The starting design is a nanobody that lays its CDR3 loop along a strand of its target, a plant monothiol glutaredoxin-S2.

Target sequence: MEKVMRLATEKGVVIFTKSSCCLCYAVNILFQEIGVFPVVHEIDKDPEGKEMEKAITKLGCNAPVPAVFIGGRLVGSTNEVMSLHLSGSLVPLLRPYRI

Starting nanobody: QVQLVESGGGMVQPGGSLRLSCAASGFTSETLNMSWVRRAPGKGPEWVSDIEYRTDDPYYADSVKGRFTISRDNAKNTLYLQMNSLKPEDTALYYCVKLEQTEFRISLSWGQGTQVTVSS

Predicted structure:
């Protein structure tokens, strides 16, 4: 839990991924199209990855990847991000983190 | 749980004006942003305007700039959209959307919508 929260709060936009995850890549591209460059952590390459996956699930992301944090708060996974995008709420949420 | 109730919709001729209201009630977390989103017949949702709660900065879609004004009254927990110079293209169901945060999560709440119809 501590490692996930530390990594999620160090930068404004953070995505926890696995290296083979196509949806994780698609979410990252969407953010870049908006002008935001998330920090990506590949949990399948982290020695603590199993504990990080459990922590992400306990926070409410059962996918569990991609797990997207904005401003240190869990947004969710692909479905939650796309719902925000299609409703027009993603850009306002990301506005402080655009270059 | 937050409840959002929109009002002020109706039928109006092109060039007319309407003022939409959105009253927020119930259990609330810290508000980050409130928005107006519209859905025209047979189309997906379209962002219209939002207001950043920390700065009070308003933002508008290009299609409504200069015609619509977003505002809020914190004492009444109410969001407003003043719509002037209305066009048939503005015909839609208008939703109020509230973006909130807790210590751990971001959440989104929708109202039921209020219908705006612009026709001669």
């Amino acid at each position: 839990m501590e490692k996930v929260m530390r990594l999620a709060t160090e930068k404004g936009v953070v995505i926890f991924t696995k290296s083979s995850c196509c949806l994780c890549y698609a979410v990252n591209i969407l953010f870049q199209e908006i002008g935001v460059f998330p920090v990506v952590h590949e949990i399948d390459k982290d020695p603590e990855g199993k504990e990080m996956e459990k922590a992400i699930t306990k926070l409410g992301c059962n996918a569990p990847v991609p797990a997207v944090f904005i401003g240190g708060r869990l947004v969710g996974s692909t479905n939650e991000v796309m719902s925000l995008h299609l409703s027009g709420s993603l850009v306002p949420l990301l506005r402080p983190y655009r270059i | 749980q937050v409840q959002l109730v929109e009002s002020g919709g109706g039928m109006v001729q092109p060039g007319g004006s309407l003022r939409l209201s959105c009253a927020a009630s119930g259990f609330t977390s810290e508000t980050l942003n409130m928005s107006w989103v519209r859905r025209a017949p047979g189309k997906g949702p379209e962002w219209v305007s939002d207001i950043e709660y920390r700065t009070d900065d308003p933002y508008y879609a290009d299609s409504v700039k200069g015609r619509f004004t977003i505002s809020r009254d914190n004492a009444k927990n109410t969001l407003y959209l003043q719509m002037n110079s209305l066009k048939p293209e503005d015909t839609a169901l208008y939703y109020c959307v509230k973006l909130e945060q807790t210590e751990f999560r971001i959440s989104l709440s929708w109202g039921q919508g209020t219908q705006v119809t612009v026709s001669s």

Numbering is sequential along each chain, without an antibody scheme. Binder F104 and I106 form backbone hydrogen bonds with target L74, while T102 and E103 make backbone hydrogen bonds to target R73. On the target's helices, binder L99 meets L93, L108 meets L84, W110 meets S87, and D50 forms a salt bridge with R95.

All structures and effects here come from comparing computed models, and none is measured. Each round makes swaps in the baseline, the best design so far.

## Round 1: position 101

Binder Q101 rests against target R73. Does Q to E at position 101 bring stronger predicted binding than the baseline's?

Result: No, predicted binding weakens. An acid beside arginine looks attractive, but no reliable pose emerges to explain the loss.

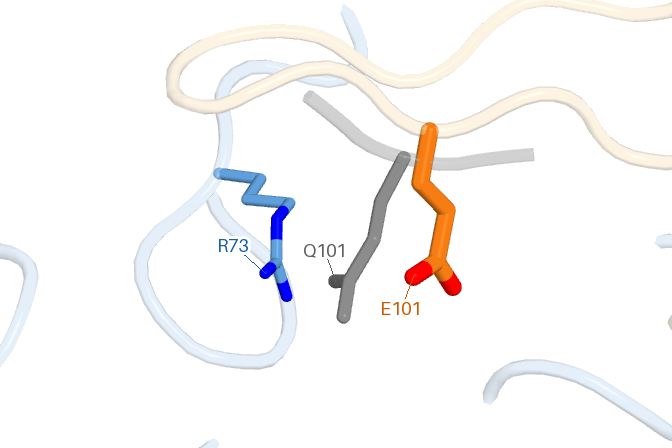
Q to E at position 101 beside target R73, with the old side chain gray, the new orange and the target blue. Only one of the repeated predictions is pictured each time, with dashes for its possible hydrogen bonds; some don't hold up in repeat predictions, and the text doesn't count them.

## Round 2: positions 32, 33, 101

Take L to Y at position 32, N to H at 33 and Q to E at 101. The old residues respectively graze target L93, graze P92 and R95, and press on R73. Is modelled binding stronger or weaker?

Result: Weaker, with an uncertain pose. E101 already hurts alone, so the CDR1 swaps cannot be judged.

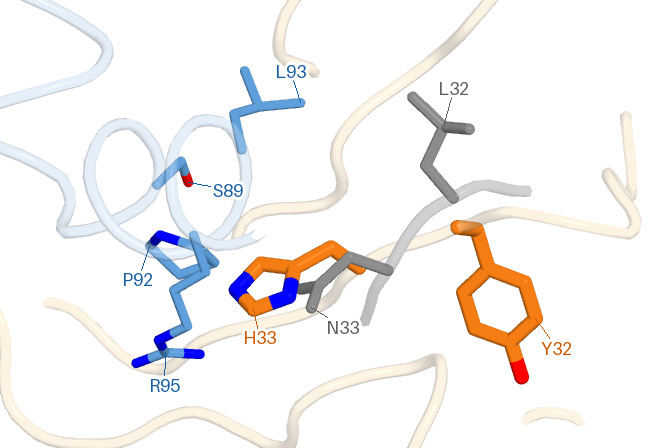
L to Y at 32 and N to H at 33, near target P92, L93 and R95.

## Round 3: position 99

Binder L99 leans on target L93. Does L to I at position 99 leave predicted affinity intact?

Result: No, it drops, and the binder's placement becomes doubtful. Isoleucine is also hydrophobic but branches nearer the backbone, so shape probably matters here.

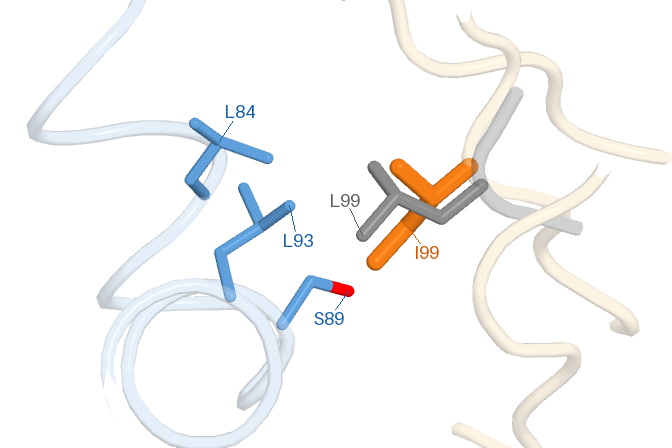
L to I at 99, with target L84, S89 and L93.

## Round 4: positions 99, 101, 104

Binder L99, Q101 and F104 engage target L93, R73 and the L74 backbone. Which way do L to E at position 99, Q to E at 101 and F to Y at 104 push computed binding?

Result: Downward, leaving no dependable pose. A charge against target L93 may add to the cost of E101.

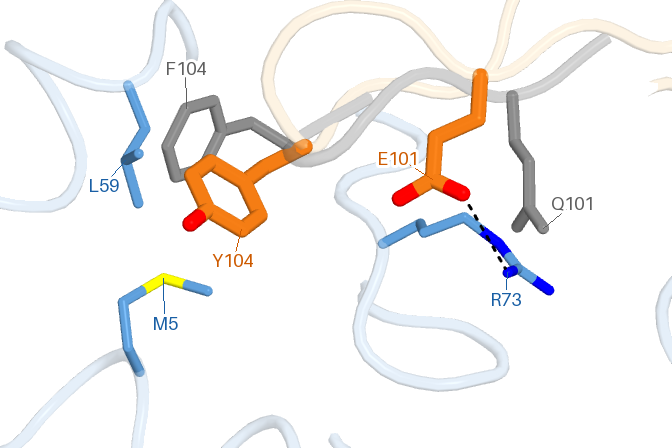
F to Y at 104 and Q to E at 101, with target M5, L59 and R73.

## Round 5: positions 33, 103, 105

Binder N33 skims target P92 and R95, E103 bonds to R73, and R105 lies against L74. Do N to M at position 33, E to Q at 103 and R to L at 105 strengthen predicted binding?

Result: No, it weakens. The complex is too uncertain to reveal which swap is responsible.

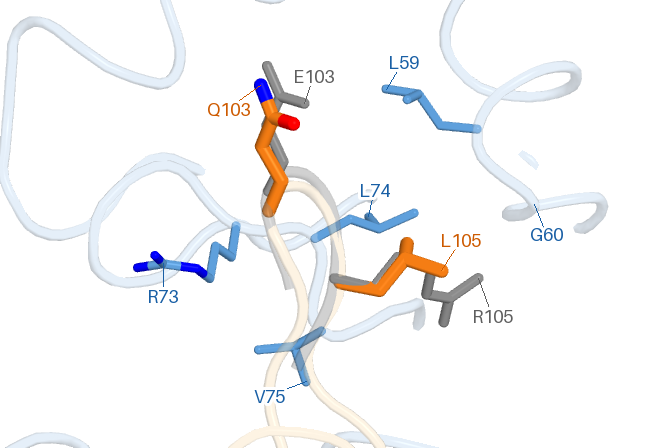
R to L at 105 and E to Q at 103, along target R73, L74 and V75.

## Round 6: positions 33, 101, 102

Consider N to D at position 33, Q to Y at 101 and T to A at 102. Binder N33 lies at the interface's edge, while Q101 and T102 both hold target R73. Which word fits the expected binding, stronger or weaker?

Result: Weaker. No trustworthy pose appears, though disturbing two partners of target R73 is a plausible cause.

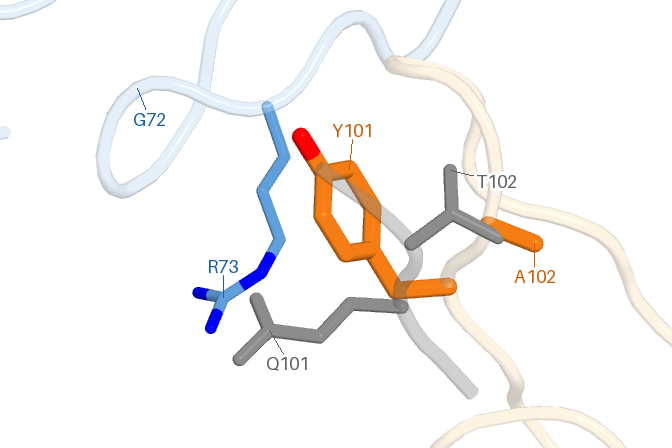
Q to Y at 101 and T to A at 102, beside target G72 and R73.

## Round 7: position 108

Binder L108 makes a hydrophobic contact with target L84. Does L to E at position 108 leave predicted affinity intact?

Result: No, it actually increases, and E108 enters the baseline. Glutamate still touches target L84 and adds hydrogen bonds to S83 and S87. Binder framework residues V37 and W47 also settle onto target S87 and G88. Glutamate probably suits this mixed patch by offering a carbon stem to the leucine and a carboxylate to the serine hydroxyls.

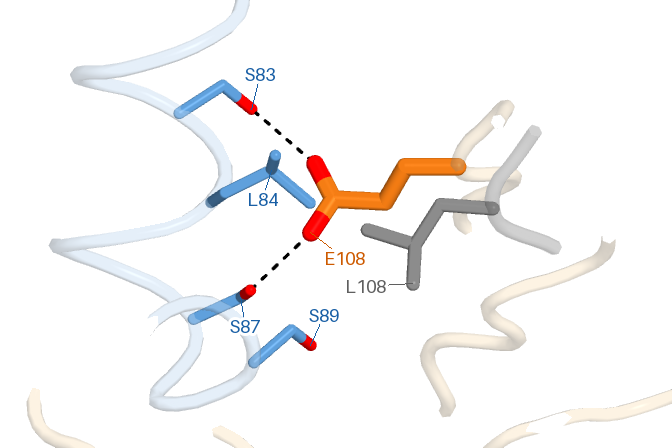
L to E at 108, among target S83, L84 and S87.

## Round 8: position 106

Binder I106 nestles among target R73, V75 and L93 while its backbone pairs with L74. In which direction does I to M at position 106 push modelled binding?

Result: Downward, and the docking becomes unreliable. Isoleucine favors strand geometry and packs compactly, which flexible methionine may not reproduce.

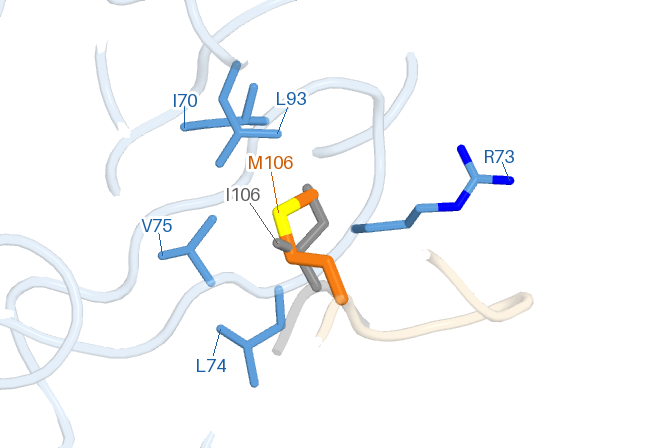
I to M at 106, with target I70, R73, V75 and L93.

## Round 9: position 32

Binder L32 only brushes target L93. Does L to F at position 32 bring stronger predicted binding?

Result: No, it weakens. The ring finds no lasting contact with the target. Its bulk may disturb the binder's own loops, but the contacts do not settle this.

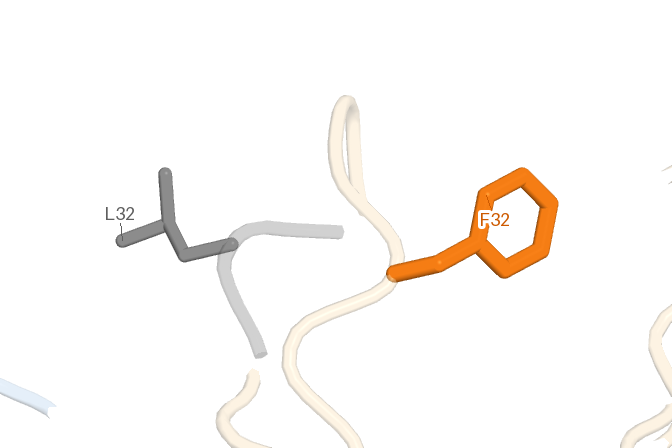
L to F at 32, with the old binder overlaid on the new pose and no target residue near enough to draw.

## Round 10: position 103

Binder E103 now makes only glancing contact with target R73. After E to R at position 103, is computed binding stronger or weaker?

Result: Neither; it is about equal, and the baseline keeps E103. The arginine grazes target G72 and R73, and binder V37 loses contact with target S87. Tolerance of a charge reversal suggests that this side chain contributes little.

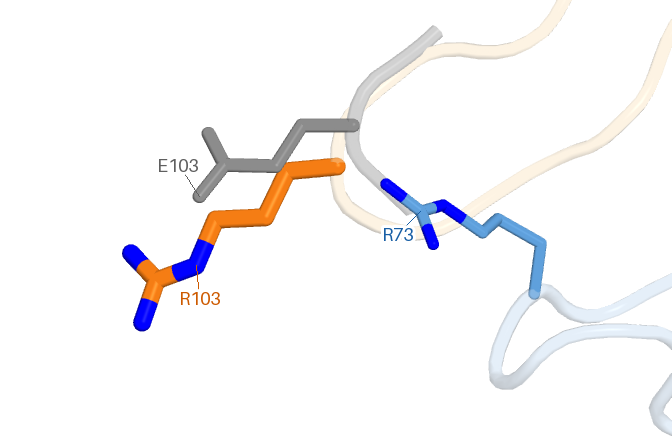
E to R at 103, beside target R73.

## Round 11: positions 102, 103, 105

Binder T102 bonds to target R73, E103 skims it, and R105 rests on L74. Do T to S at position 102, E to P at 103 and R to G at 105 leave predicted affinity intact?

Result: No, it drops sharply, with no credible pose. Proline removes a backbone NH and glycine adds flexibility, so the combination may unsettle the strand pairing.

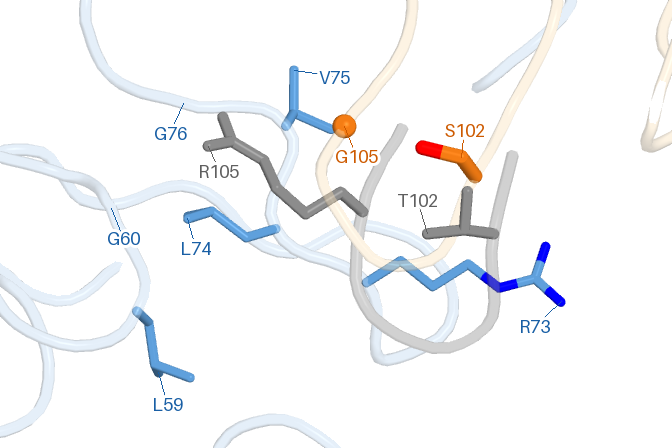
R to G at 105 and T to S at 102, along target R73, L74 and V75.

## Round 12: position 59

Binder Y59, in CDR2, lies against target R95. Which way does Y to R at position 59 push expected binding?

Result: Upward, and R59 joins the baseline. It puts a positive charge near target R95, which should repel, so the local contact does not explain the gain. Elsewhere, binder E108 now presses on target S83 and W110 hydrogen-bonds to it, perhaps reflecting a better overall seating.

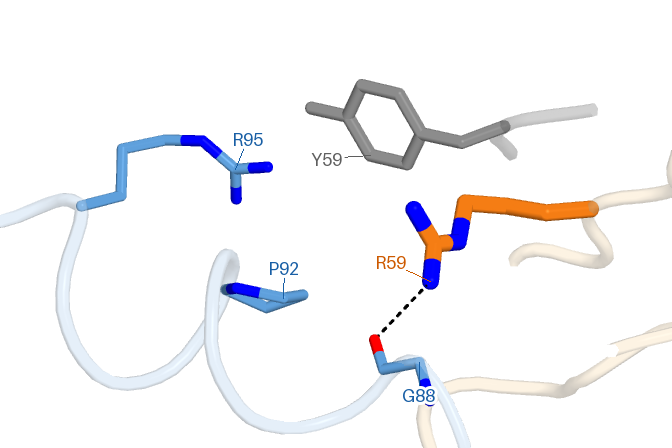
Y to R at 59, with target G88, P92 and R95.

## Round 13: positions 33, 102, 105

Binder N33 now grazes target S89, T102 bonds to R73, and R105 contacts L74. Do N to L at position 33, T to D at 102 and R to W at 105 strengthen predicted binding?

Result: Yes, and all three carry forward. Binder L33 sits against target S89, D102 keeps the backbone bond, and W105 only brushes R73 and L74. Binder E52 gains a salt bridge with target R95. The added packing and charge pair probably help, though no single swap can take credit.

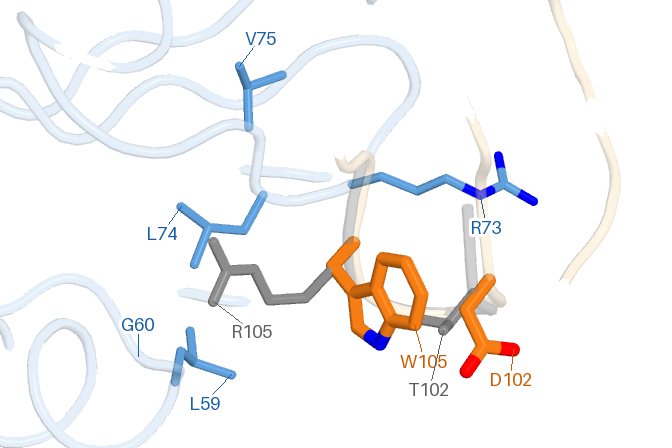
R to W at 105 and T to D at 102, near target R73, L74 and V75.

## Round 14: position 33

Binder L33 presses on target S89. With L to Q at position 33, is modelled binding stronger or weaker?

Result: Weaker, so L33 stays. Glutamine hydrogen-bonds to target S89, and binder R59 to the backbone of target G88. However, binder E52 loses its salt bridge and W110 its packing against target S87. The new hydrogen bonds apparently fail to repay those losses.

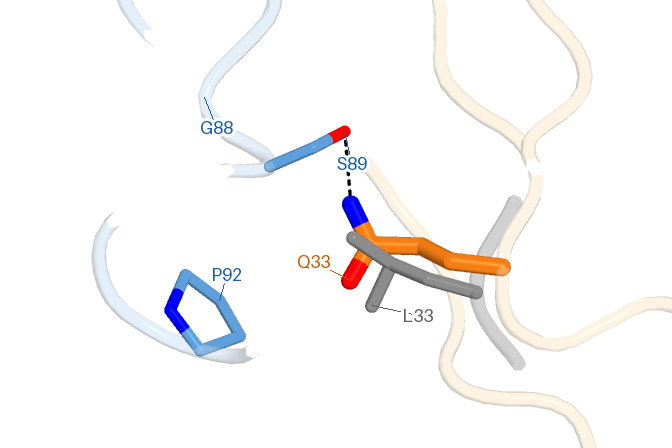
L to Q at 33, with target G88, S89 and P92.

## Round 15: positions 35, 50, 101

Binder S35 skims target S87 and S89, D50 now just grazes G88 and P92, and Q101 both touches and hydrogen-bonds to R73. Do S to L at position 35, D to T at 50 and Q to N at 101 leave predicted affinity intact?

Result: No, it falls steeply, and the pose is unresolved. Leucine may crowd the interface, or the shorter asparagine may fall short of target R73.

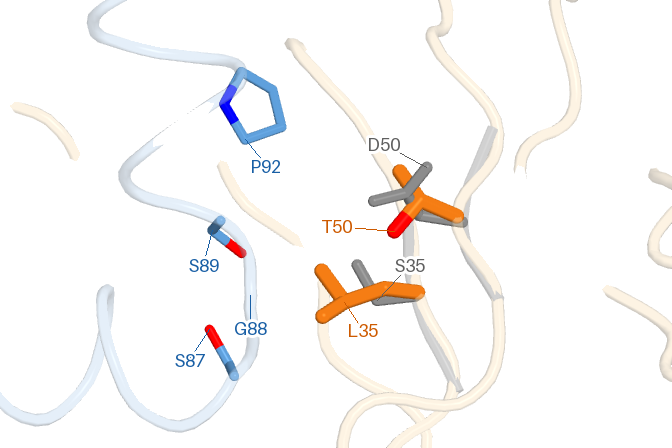
S to L at 35 and D to T at 50, overlaid on the earlier pose near target S87, G88, S89 and P92.

## Round 16: position 50

Binder D50 lies just within reach of target G88 and P92. In which direction does D to W at position 50 push computed binding?

Result: Far downward, with no convincing placement. A light contact need not mean spare room, and tryptophan is probably too large here.

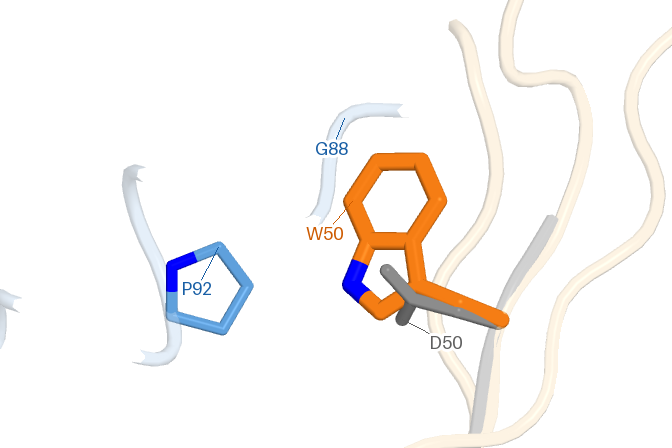
D to W at 50, overlaid on the earlier pose beside target G88 and P92.

## Round 17: positions 35, 59, 106

Binder S35 borders target S87 and S89, R59 neighbors R95, and I106 fits among R73, V75 and L93. Do S to Y at position 35, R to Y at 59 and I to Y at 106 bring stronger predicted binding?

Result: No, it weakens greatly, and no clear pose remains. The swaps undo the favorable R59 and may force rings into spaces suited to smaller residues.

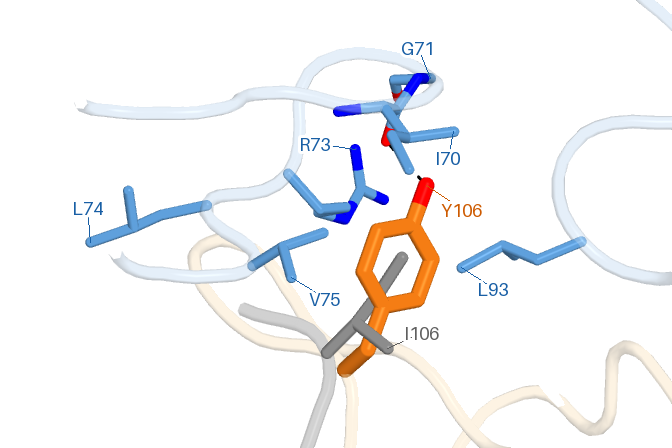
I to Y at 106, with target I70, R73, V75 and L93.

## What this target wants

The best design is the baseline from round 13, predicted to bind far better than the start. It carries L33, R59, D102, W105 and E108.

Final sequence: QVQLVESGGGMVQPGGSLRLSCAASGFTSETLLMSWVRRAPGKGPEWVSDIEYRTDDPRYADSVKGRFTISRDNAKNTLYLQMNSLKPEDTALYYCVKLEQDEFWISESWGQGTQVTVSS

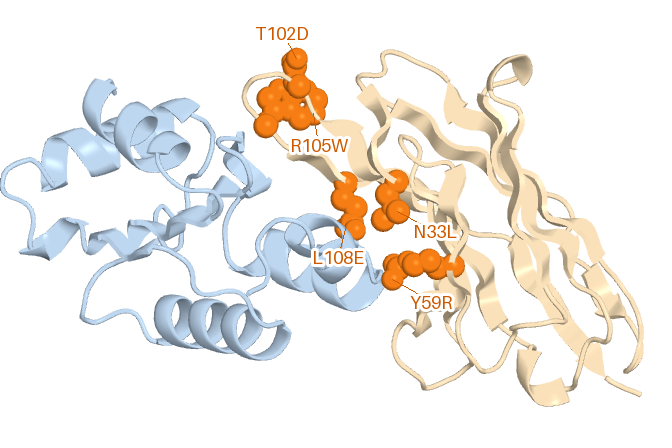
The final complex, with the target pale blue, the binder pale orange and side chains that differ from the start as orange spheres.

The predictions favor a CDR3 whose backbone pairs with target L74 through positions 104 and 106 and bonds to R73 through 102. They favor closely fitting hydrophobic residues, with binder I106 against target V75 and L93 and binder L99 against L93, plus a neutral Q101 beside target R73.

On the helical face, they favor binder E108 and W110 engaging target S83 and S87, supported by framework V37 and W47. They prefer leucine to glutamine at binder 33 and, less explicably, arginine to tyrosine at 59, while binder E52 supplies an acid for target R95.

Binder position 103 accepts either charge. The models argue against aromatic bulk at 32 or 50, even conservative swaps at 99 or 106, an acid at 101, and probably proline or glycine within the pairing stretch.